Biochemist: The target is the plasmid pRiA4b ORF-3 family protein from Actinomycetes: MAASQPVLQLKLSLVGASKPPVWRRLLVPATIRLNRLHDIIQAAMGWEDYHLHAFEAGGVDYGPPDPELDHRDERRSALHDIINQPGDRMRYVYDFGDHWHHDIVVEKAFGAAFGARYPLCLTGKGRCPPEDCGVCGYADLRETLADPTSEDHADMLEWLGIENAAEFDPHAFDADEVNVVLDGRIGVA

The starting minibinder is: MKEYKDVTFEEGKKILKEALEKGKKPFIKYKNYPNAIPAVSTKEIDEDDEAAIITPDGIYRLVQ

Computed backbone of the complex, before any changes:
Amino acid sequence: MAASQPVLQLKLSLVGASKPPVWRRLLVPATIRLNRLHDIIQAAMGWEDYHLHAFEAGGVDYGPPDPELDHRDERRSALHDIINQPGDRMRYVYDFGDHWHHDIVVEKAFGAAFGARYPLCLTGKGRCPPEDCGVCGYADLRETLADPTSEDHADMLEWLGIENAAEFDPHAFDADEVNVVLDGRIGVA
Amino acid sequence: MKEYKDVTFEEGKKILKEALEKGKKPFIKYKNYPNAIPAVSTKEIDEDDEAAIITPDGIYRLVQ
């Protein structure tokens, strides 16, 4: 039996989201590269990778190579070289227009379990926002949907393509659905 | 002789906090992961988690 591989337990939180907050608790191999972590975050949030992204830690930016940006190449940046101890943190931003900021915090590190698959979503909370609404827009969306007397209520239903507010449940979250996507999109490490 | 009981999130959080303060090395067992995971902070459980807290005194399943 091979020695266990190090695993990081991460809490990924969408900055500014509340009622409910939006977050995911993930187990990832500590040695993954940041391009893989990006794919994991997209799966965990239910997004389709239509926009640019970047990571930031310790004043250093990481992302896809770009001759005009001072990014370190995310494909050559291993997660454990950047964050690896409980309390270590990193930021992830997706969509430089809507500015979906996330805090990534290491909760702990441990050895991989026999028979477990990684990456894995352990738990989470809150339904992911639609890609094009932004954090302020998401708060407004939830308030407008909750109030049938809002001037914008009907317009919001039309924008979402739904007939009534009950079709958009801001509390909806299922870790099993995330894990199906992780298994199909990312594969095991 | 170990306890096995269902607890609310607040009860579970208190149990976990006390176990950590007393150095009892508690664990959290999440439904979708095969092993119990050593706990180091009460921040590792949240209200909607399908999980149990394991201490030398018992197993405390979160219900809500």
């Amino acid at each position: 039996m091979a020695a266990s591989q190090p695993v990081l337990q991460l809490k990924l939180s969408l900055v500014g989201a509340s009622k409910p907050p939006v977050w995911r608790r993930l187990l990832v191999p500590a040695t993954i590269r940041l391009n893989r972590l990006h794919d994991i975050i997209q799966a965990a949030m239910g997004w389709e990778d239509y926009h640019l992204h970047a990571f930031e830690a310790g004043g250093v930016d990481y992302g896809p190579p770009d001759p005009e940006l001072d990014h370190r190449d995310e494909r050559r940046s291993a997660l454990h070289d950047i964050i690896n101890q409980p309390g270590d943190r990193m930021r992830y931003v997706y969509d430089f227009g809507d500015h979906w900021h996330h805090d990534i915090v290491v909760e702990k590190a441990f050895g991989a379990a026999f028979g477990a698959r990684y990456p894995l979503c352990l738990t989470g909370k809150g339904r992911c926002p639609p890609e094009d609404c932004g954090v302020c827009g998401y708060a407004d969306l939830r308030e407008t949907l909750a109030d049938p007397t809002s001037e914008d209520h009907a317009d919001m239903l039309e924008w979402l393509g739904i007939e009534n507010a009950a079709e958009f449940d801001p509390h909806a979250f299922d870790a099993d659905e995330v894990n199906v996507v992780l298994d199909g999109r990312i594969g095991v490490a | 002789m170990k306890e096995y009981k269902d607890v609310t999130f607040e009860e579970g959080k208190k149990i976990l906090k006390e176990a950590l303060e007393k150095g009892k090395k508690p664990f959290i067992k999440y439904k979708n992961y095969p092993n119990a995971i050593p706990a180091v902070s009460t921040k590792e459980i949240d209200e909607d988690d399908e999980a149990a807290i394991i201490t030398p005194d018992g197993i405390y399943r979160l219900v809500q």

Structural biologist: Structures and outcomes alike are computed rather than measured, with each substitution's effect inferred from the predicted interface.

Biochemist: Are the binder substitutions Lys43 to Tyr and Asp49 to Lys likely to reinforce the interaction?

Structural biologist: No, they are predicted to undermine it severely. In the parent sequence, the backbone of Lys43 hydrogen-bonds to target Arg25, and Asp49 to target Thr123. The mutant cannot be placed reliably. Reversing a negative charge near Arg25 may be costly, but the two substitutions aren't separated.

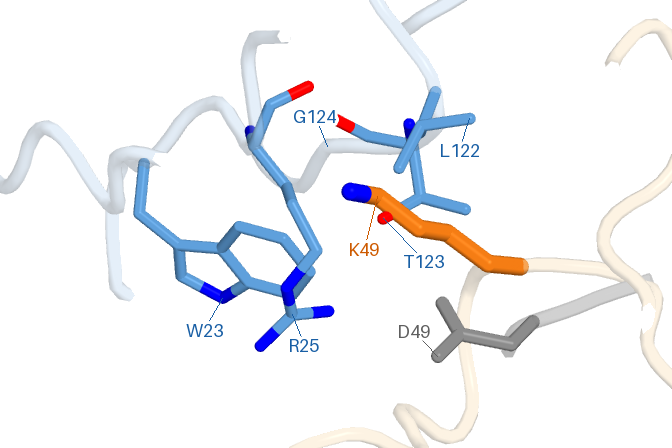
Asp49 to Lys, overlaid on the parent pose near target Arg25 and Thr123, with the old side chain gray, the new orange and target residues blue. Dashes in these pictures mark polar contacts in a single prediction; only those that persist from model to model count as bonds in the text.

Biochemist: Does combining Ile37 to Met, Glu44 to Arg and Asp46 to Ser weaken or strengthen the association?

Structural biologist: It weakens the predicted association greatly, leaving no dependable pose. Ile37 originally rests against target Lys108, Phe110 and Leu122, and Asp46 against target Trp23. Glu44 forms a salt bridge with Lys108, so arginine could turn attraction into repulsion, though any of the three may contribute.

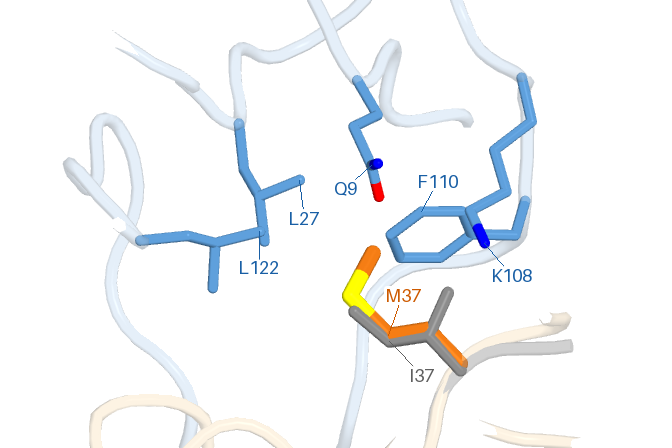
Ile37 to Met, overlaid on the parent pose near target Lys108, Phe110 and Leu122.

Biochemist: Hypothetically, would Ile37 to Leu, Val40 to Leu and Lys43 to Asn make binding worse or better?

Structural biologist: Better, as modelled, and this becomes the parent sequence. Val40 only grazes target Glu107, whereas the longer Leu40 reaches target Pro86 and Lys108. Leu37 keeps target Lys108 and Phe110 but loses Leu122, and Asn43 preserves the backbone bond. Binder Tyr30 also gains a hydrogen bond to target Gln9. The added packing may help, but the credit belongs to the group.

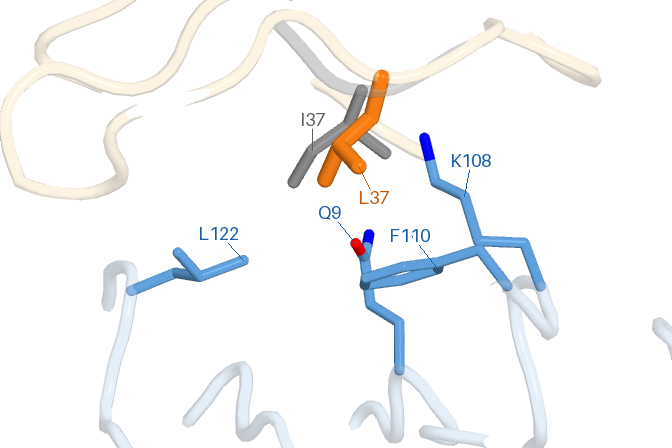
Ile37 to Leu, beside target Lys108, Phe110 and Leu122.

Biochemist: I'm deciding whether to order the mutant with Glu47 to Lys and Ile59 to Asn. Does it bind better or worse than the parent sequence?

Structural biologist: Better; predicted binding improves, and both substitutions carry forward. Position 47 just brushes target Lys125 before and after, and position 59 has no lasting contact either way. The contacts don't explain this gain.

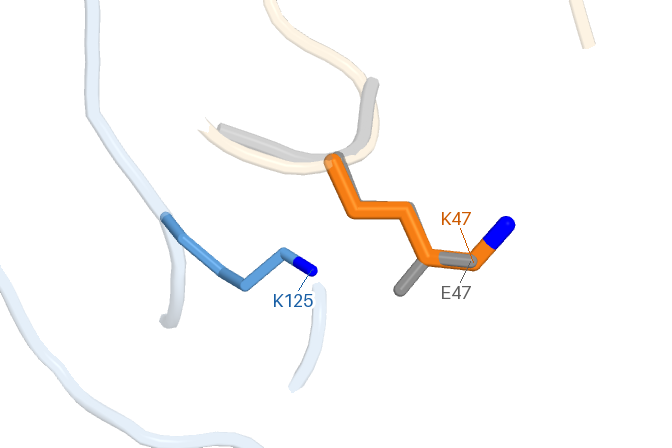
Glu47 to Lys, beside target Lys125.

Biochemist: What does Lys25 to Glu do to the binder's affinity?

Structural biologist: Nothing meaningful; predicted affinity holds steady. Neither side chain consistently reaches the target from this loop, which probably explains why charge reversal is tolerated. The parent sequence keeps Lys25.

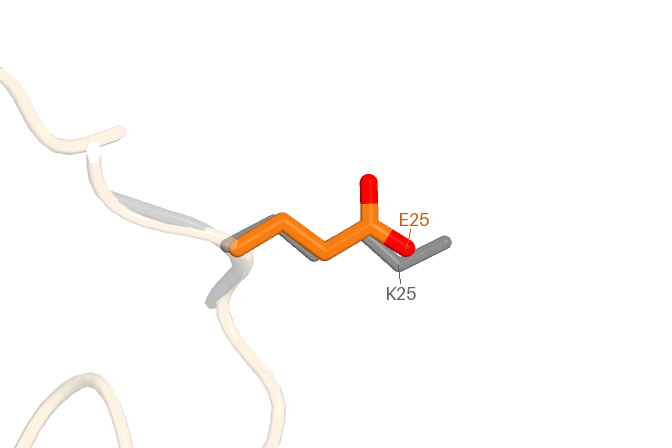
Lys25 to Glu, with no target residue close enough to draw.

Biochemist: True or false: compared with the parent sequence, Leu37 to Thr changes binding very little.

Structural biologist: False; computed binding improves, and Thr37 is kept. Leucine lies against target Lys108 and Phe110. Threonine retains the Phe110 contact and hydrogen-bonds to Lys108. Having both a methyl and a hydroxyl plausibly suits a spot between an aromatic ring and a charged residue, even though binder Asn32 loses its contacts with target Leu122.

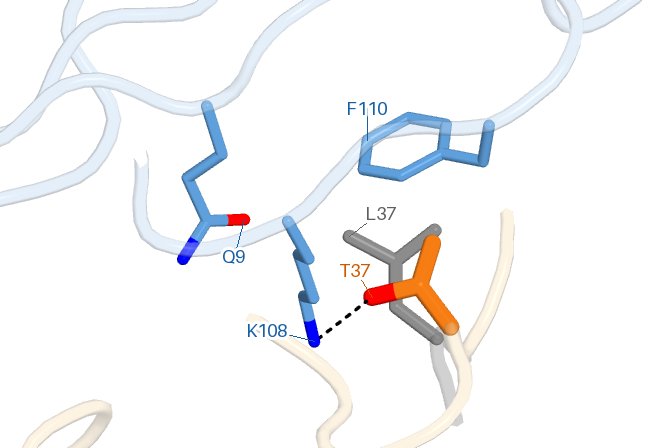
Leu37 to Thr, beside target Gln9, Lys108 and Phe110.

Biochemist: Is the interaction likely to be reinforced by Asp46 to Tyr?

Structural biologist: No, it is predicted to be badly undermined. In the current parent sequence, Asp46 forms salt bridges with target Lys11 and Arg25 and leans on Trp23. Tyrosine still meets Trp23 and hydrogen-bonds to Lys11, but being neutral, it forms neither bridge. This basic patch appears to need a negative charge.

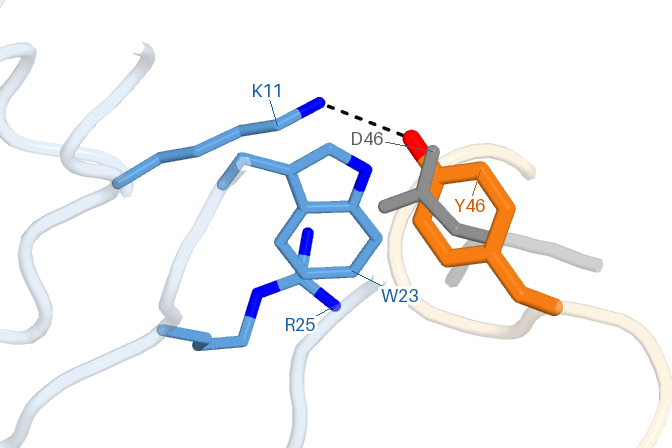
Asp46 to Tyr, beside target Lys11, Trp23 and Arg25.

Biochemist: Does the Tyr33 to Ile mutant weaken or strengthen the association?

Structural biologist: It weakens it sharply in the prediction. Tyr33 nestles among target Leu27, Phe110, Ala113, Tyr118, Leu120 and Leu122, and hydrogen-bonds to Tyr118. Isoleucine reaches only Leu122. Hydrophobicity alone seems insufficient, since a short, branched side chain leaves most of this pocket unfilled.

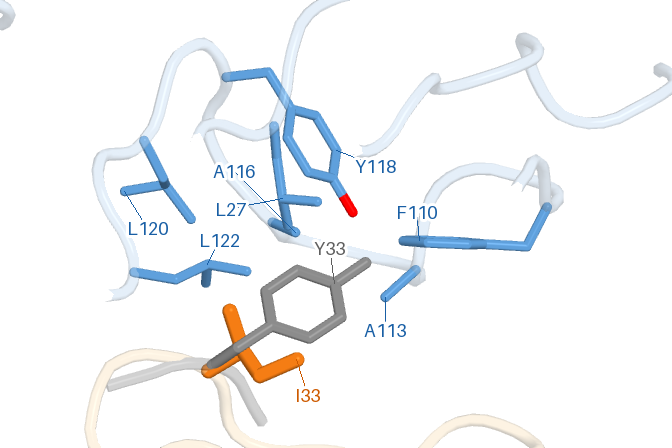
Tyr33 to Ile, among target Leu27, Phe110, Tyr118, Leu120 and Leu122.

Biochemist: Hypothetically, would Thr37 to Tyr, Ala39 to Met and Lys47 to Glu make binding worse or better?

Structural biologist: Far worse, by prediction, with no trustworthy pose. In the parent sequence, Thr37 hydrogen-bonds to target Lys108, Ala39 skims that lysine, and the backbone of Lys47 bonds to target Lys125. Earlier designs dock with Glu47, so crowding at 37 and 39 is a reasonable but unproven explanation.

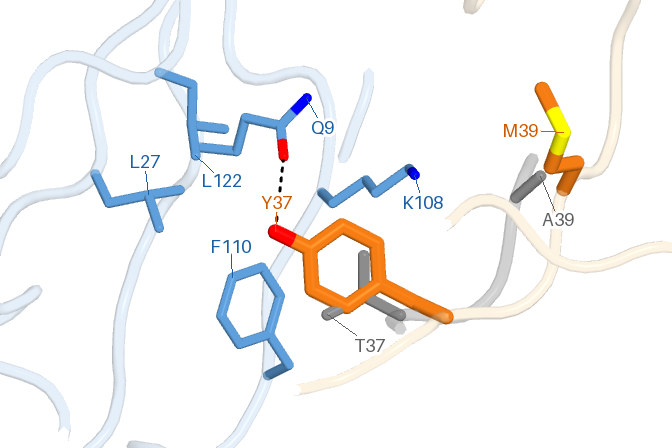
Thr37 to Tyr and Ala39 to Met, near target Lys108, Phe110 and Leu122.

Biochemist: Suppose I order Tyr33 to His. Does it bind better or worse than the parent sequence?

Structural biologist: Worse; expected binding drops, though less than with isoleucine. Histidine keeps the hydrogen bond to target Tyr118 and most of the pocket contacts, losing target Ala113. Its smaller, more polar ring probably fills this hydrophobic site less well. Tyr33 stays.

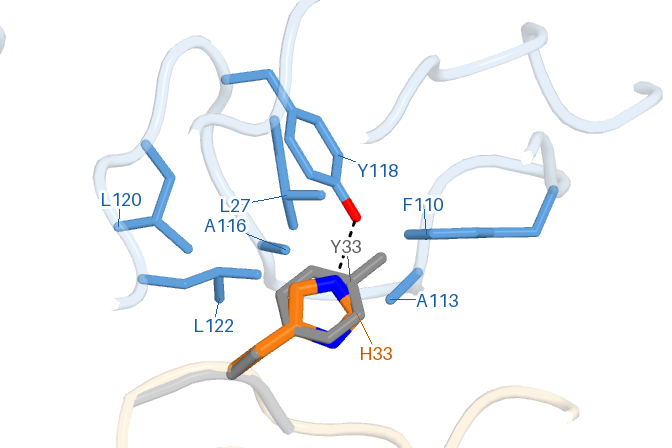
Tyr33 to His, among target Phe110, Ala113, Tyr118 and Leu120.

Biochemist: What do Leu40 to Met, Asp48 to Ala and Glu50 to Ile do to affinity?

Structural biologist: They lower predicted affinity steeply, and the binder's placement becomes uncertain. Beforehand, Leu40 contacts target Pro86 and Lys108, Asp48 pairs with target Lys125, and Glu50 hardly meets target Thr123. Alanine cannot keep the Lys125 salt bridge, which may matter, but its effect isn't isolated.

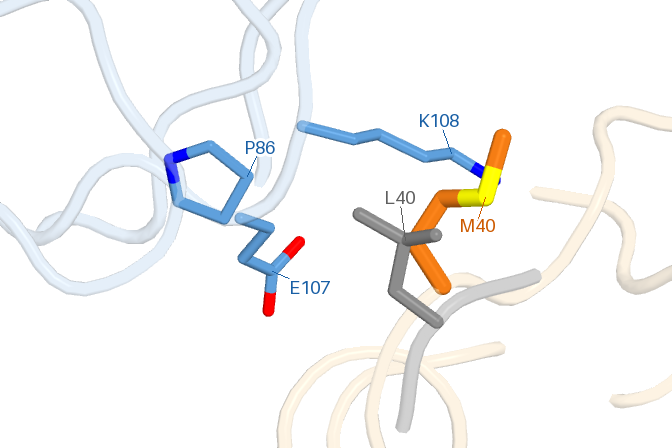
Leu40 to Met, overlaid on the parent pose near target Pro86, Glu107 and Lys108.

Biochemist: True or false: Ala39 to Arg with Asn43 to Lys changes binding very little.

Structural biologist: False; modelled binding deteriorates drastically, and no convincing complex emerges. Ala39 sits at the edge of target Lys108, while Asn43 bonds through its backbone to target Arg25. Lys43 makes that same bond in the starting design, so I suspect the bulky, positive Arg39 beside Lys108, though this pair cannot establish that.

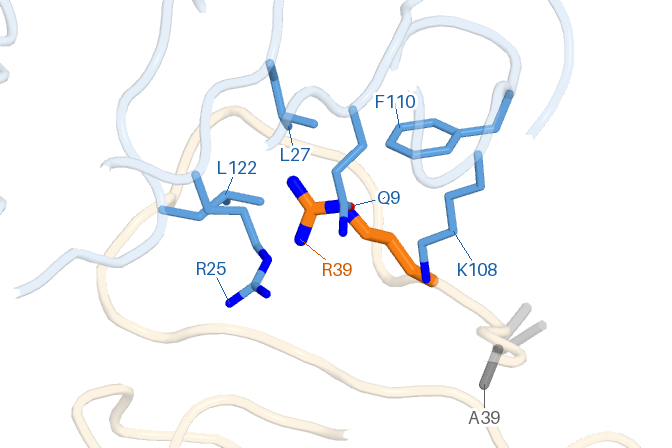
Ala39 to Arg, overlaid on the parent pose near target Gln9, Arg25 and Lys108.

Biochemist: Are Asn35 to Val, Thr37 to Ile and Leu40 to Thr likely to reinforce the interaction?

Structural biologist: No, they are expected to undermine it heavily. Val35 meets target Ala113 more fully than asparagine does. However, Ile37 trades the hydrogen bond to target Lys108 for nonpolar contacts, and the shorter Thr40 loses target Pro86 and scarcely reaches Lys108. A looser fit around that lysine could account for the combined loss.

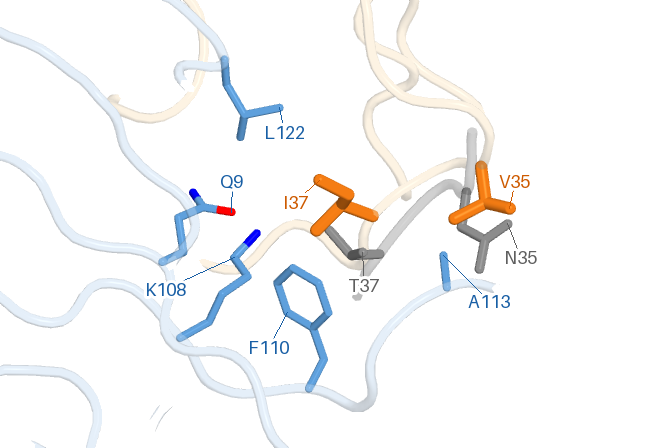
Thr37 to Ile and Asn35 to Val, near target Lys108, Phe110 and Ala113.

Biochemist: Does combining Phe27 to Met, Asn35 to Phe and Thr37 to Leu weaken or strengthen the association?

Structural biologist: It weakens the computed association. Binder position 27 makes no persistent target contact either way. Phe35 settles against target Ala113, which Asn35 only grazes, but binder Tyr33 loses that contact. Leu37 keeps target Phe110 and gives up the Lys108 hydrogen bond. That fits threonine's earlier advantage over leucine, although the other substitutions may contribute.

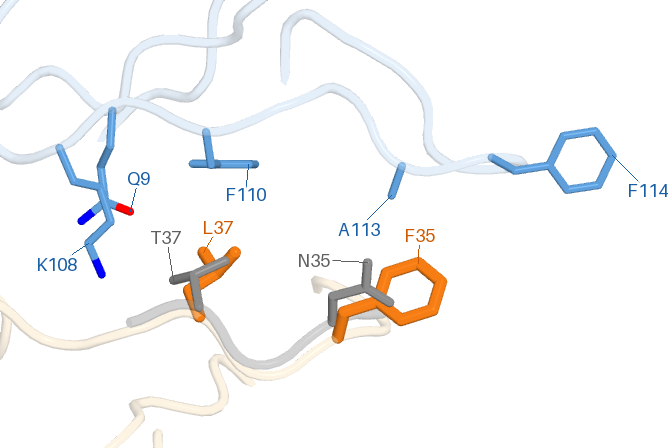
Thr37 to Leu and Asn35 to Phe, near target Lys108, Phe110 and Ala113.

Biochemist: Hypothetically, would Tyr30 to Asn and Asp46 to Thr make binding worse or better?

Structural biologist: Much worse, as predicted, with the pose unresolved. Tyr30, on a binder strand, hydrogen-bonds to target Gln9 and lies across Arg25, Leu122 and Thr123. Asparagine probably cannot cover that surface, and threonine lacks the charge for Asp46's salt bridges to target Lys11 and Arg25. Either loss could be responsible.

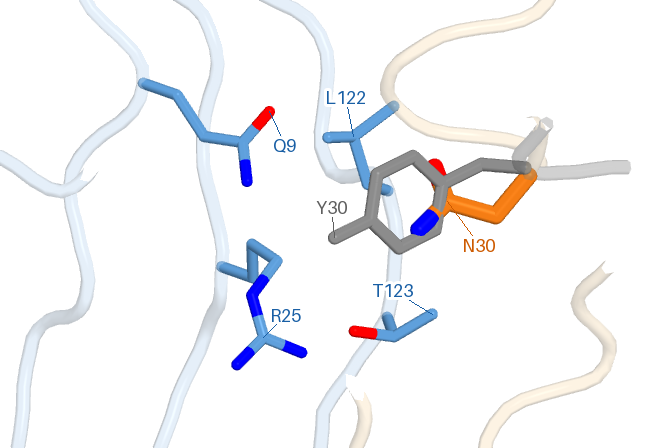
Tyr30 to Asn, overlaid on the parent pose near target Gln9, Arg25, Leu122 and Thr123.

Biochemist: Which design is best overall?

Structural biologist: The one carrying Ile37 to Thr, Val40 to Leu, Lys43 to Asn, Glu47 to Lys and Ile59 to Asn. It is predicted to bind far better than the start, with a confidently modelled interface. Its sequence is: MKEYKDVTFEEGKKILKEALEKGKKPFIKYKNYPNATPALSTNEIDKDDEAAIITPDGNYRLVQ

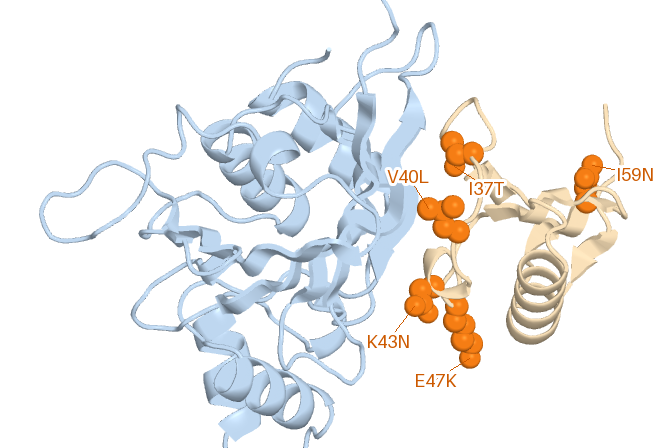
The final complex, with the target pale blue, the binder pale orange and side chains that differ from the start as orange spheres.

Biochemist: So what does this target want from a binder?

Structural biologist: The predictions favor tyrosine at 33, filling the target's hydrophobic pocket and bonding to Tyr118; aspartate at 46, pairing with target Lys11 and Arg25; and a small, polar threonine at 37, beside target Lys108 and Phe110. Single substitutions support each of these.

Contacts and combined substitutions suggest, less directly, keeping the binder's aromatic Tyr30, hydrophobic Leu40 and small Ala39. They also favor acidic Glu44, Asp48 and Asp49, facing target Lys108, Lys125 and Arg25 respectively. The predictions argue against shrinking the interface tyrosines, putting bulky residues at 37 or 39, and neutralizing or reversing the charges that pair with the target's basic side chains.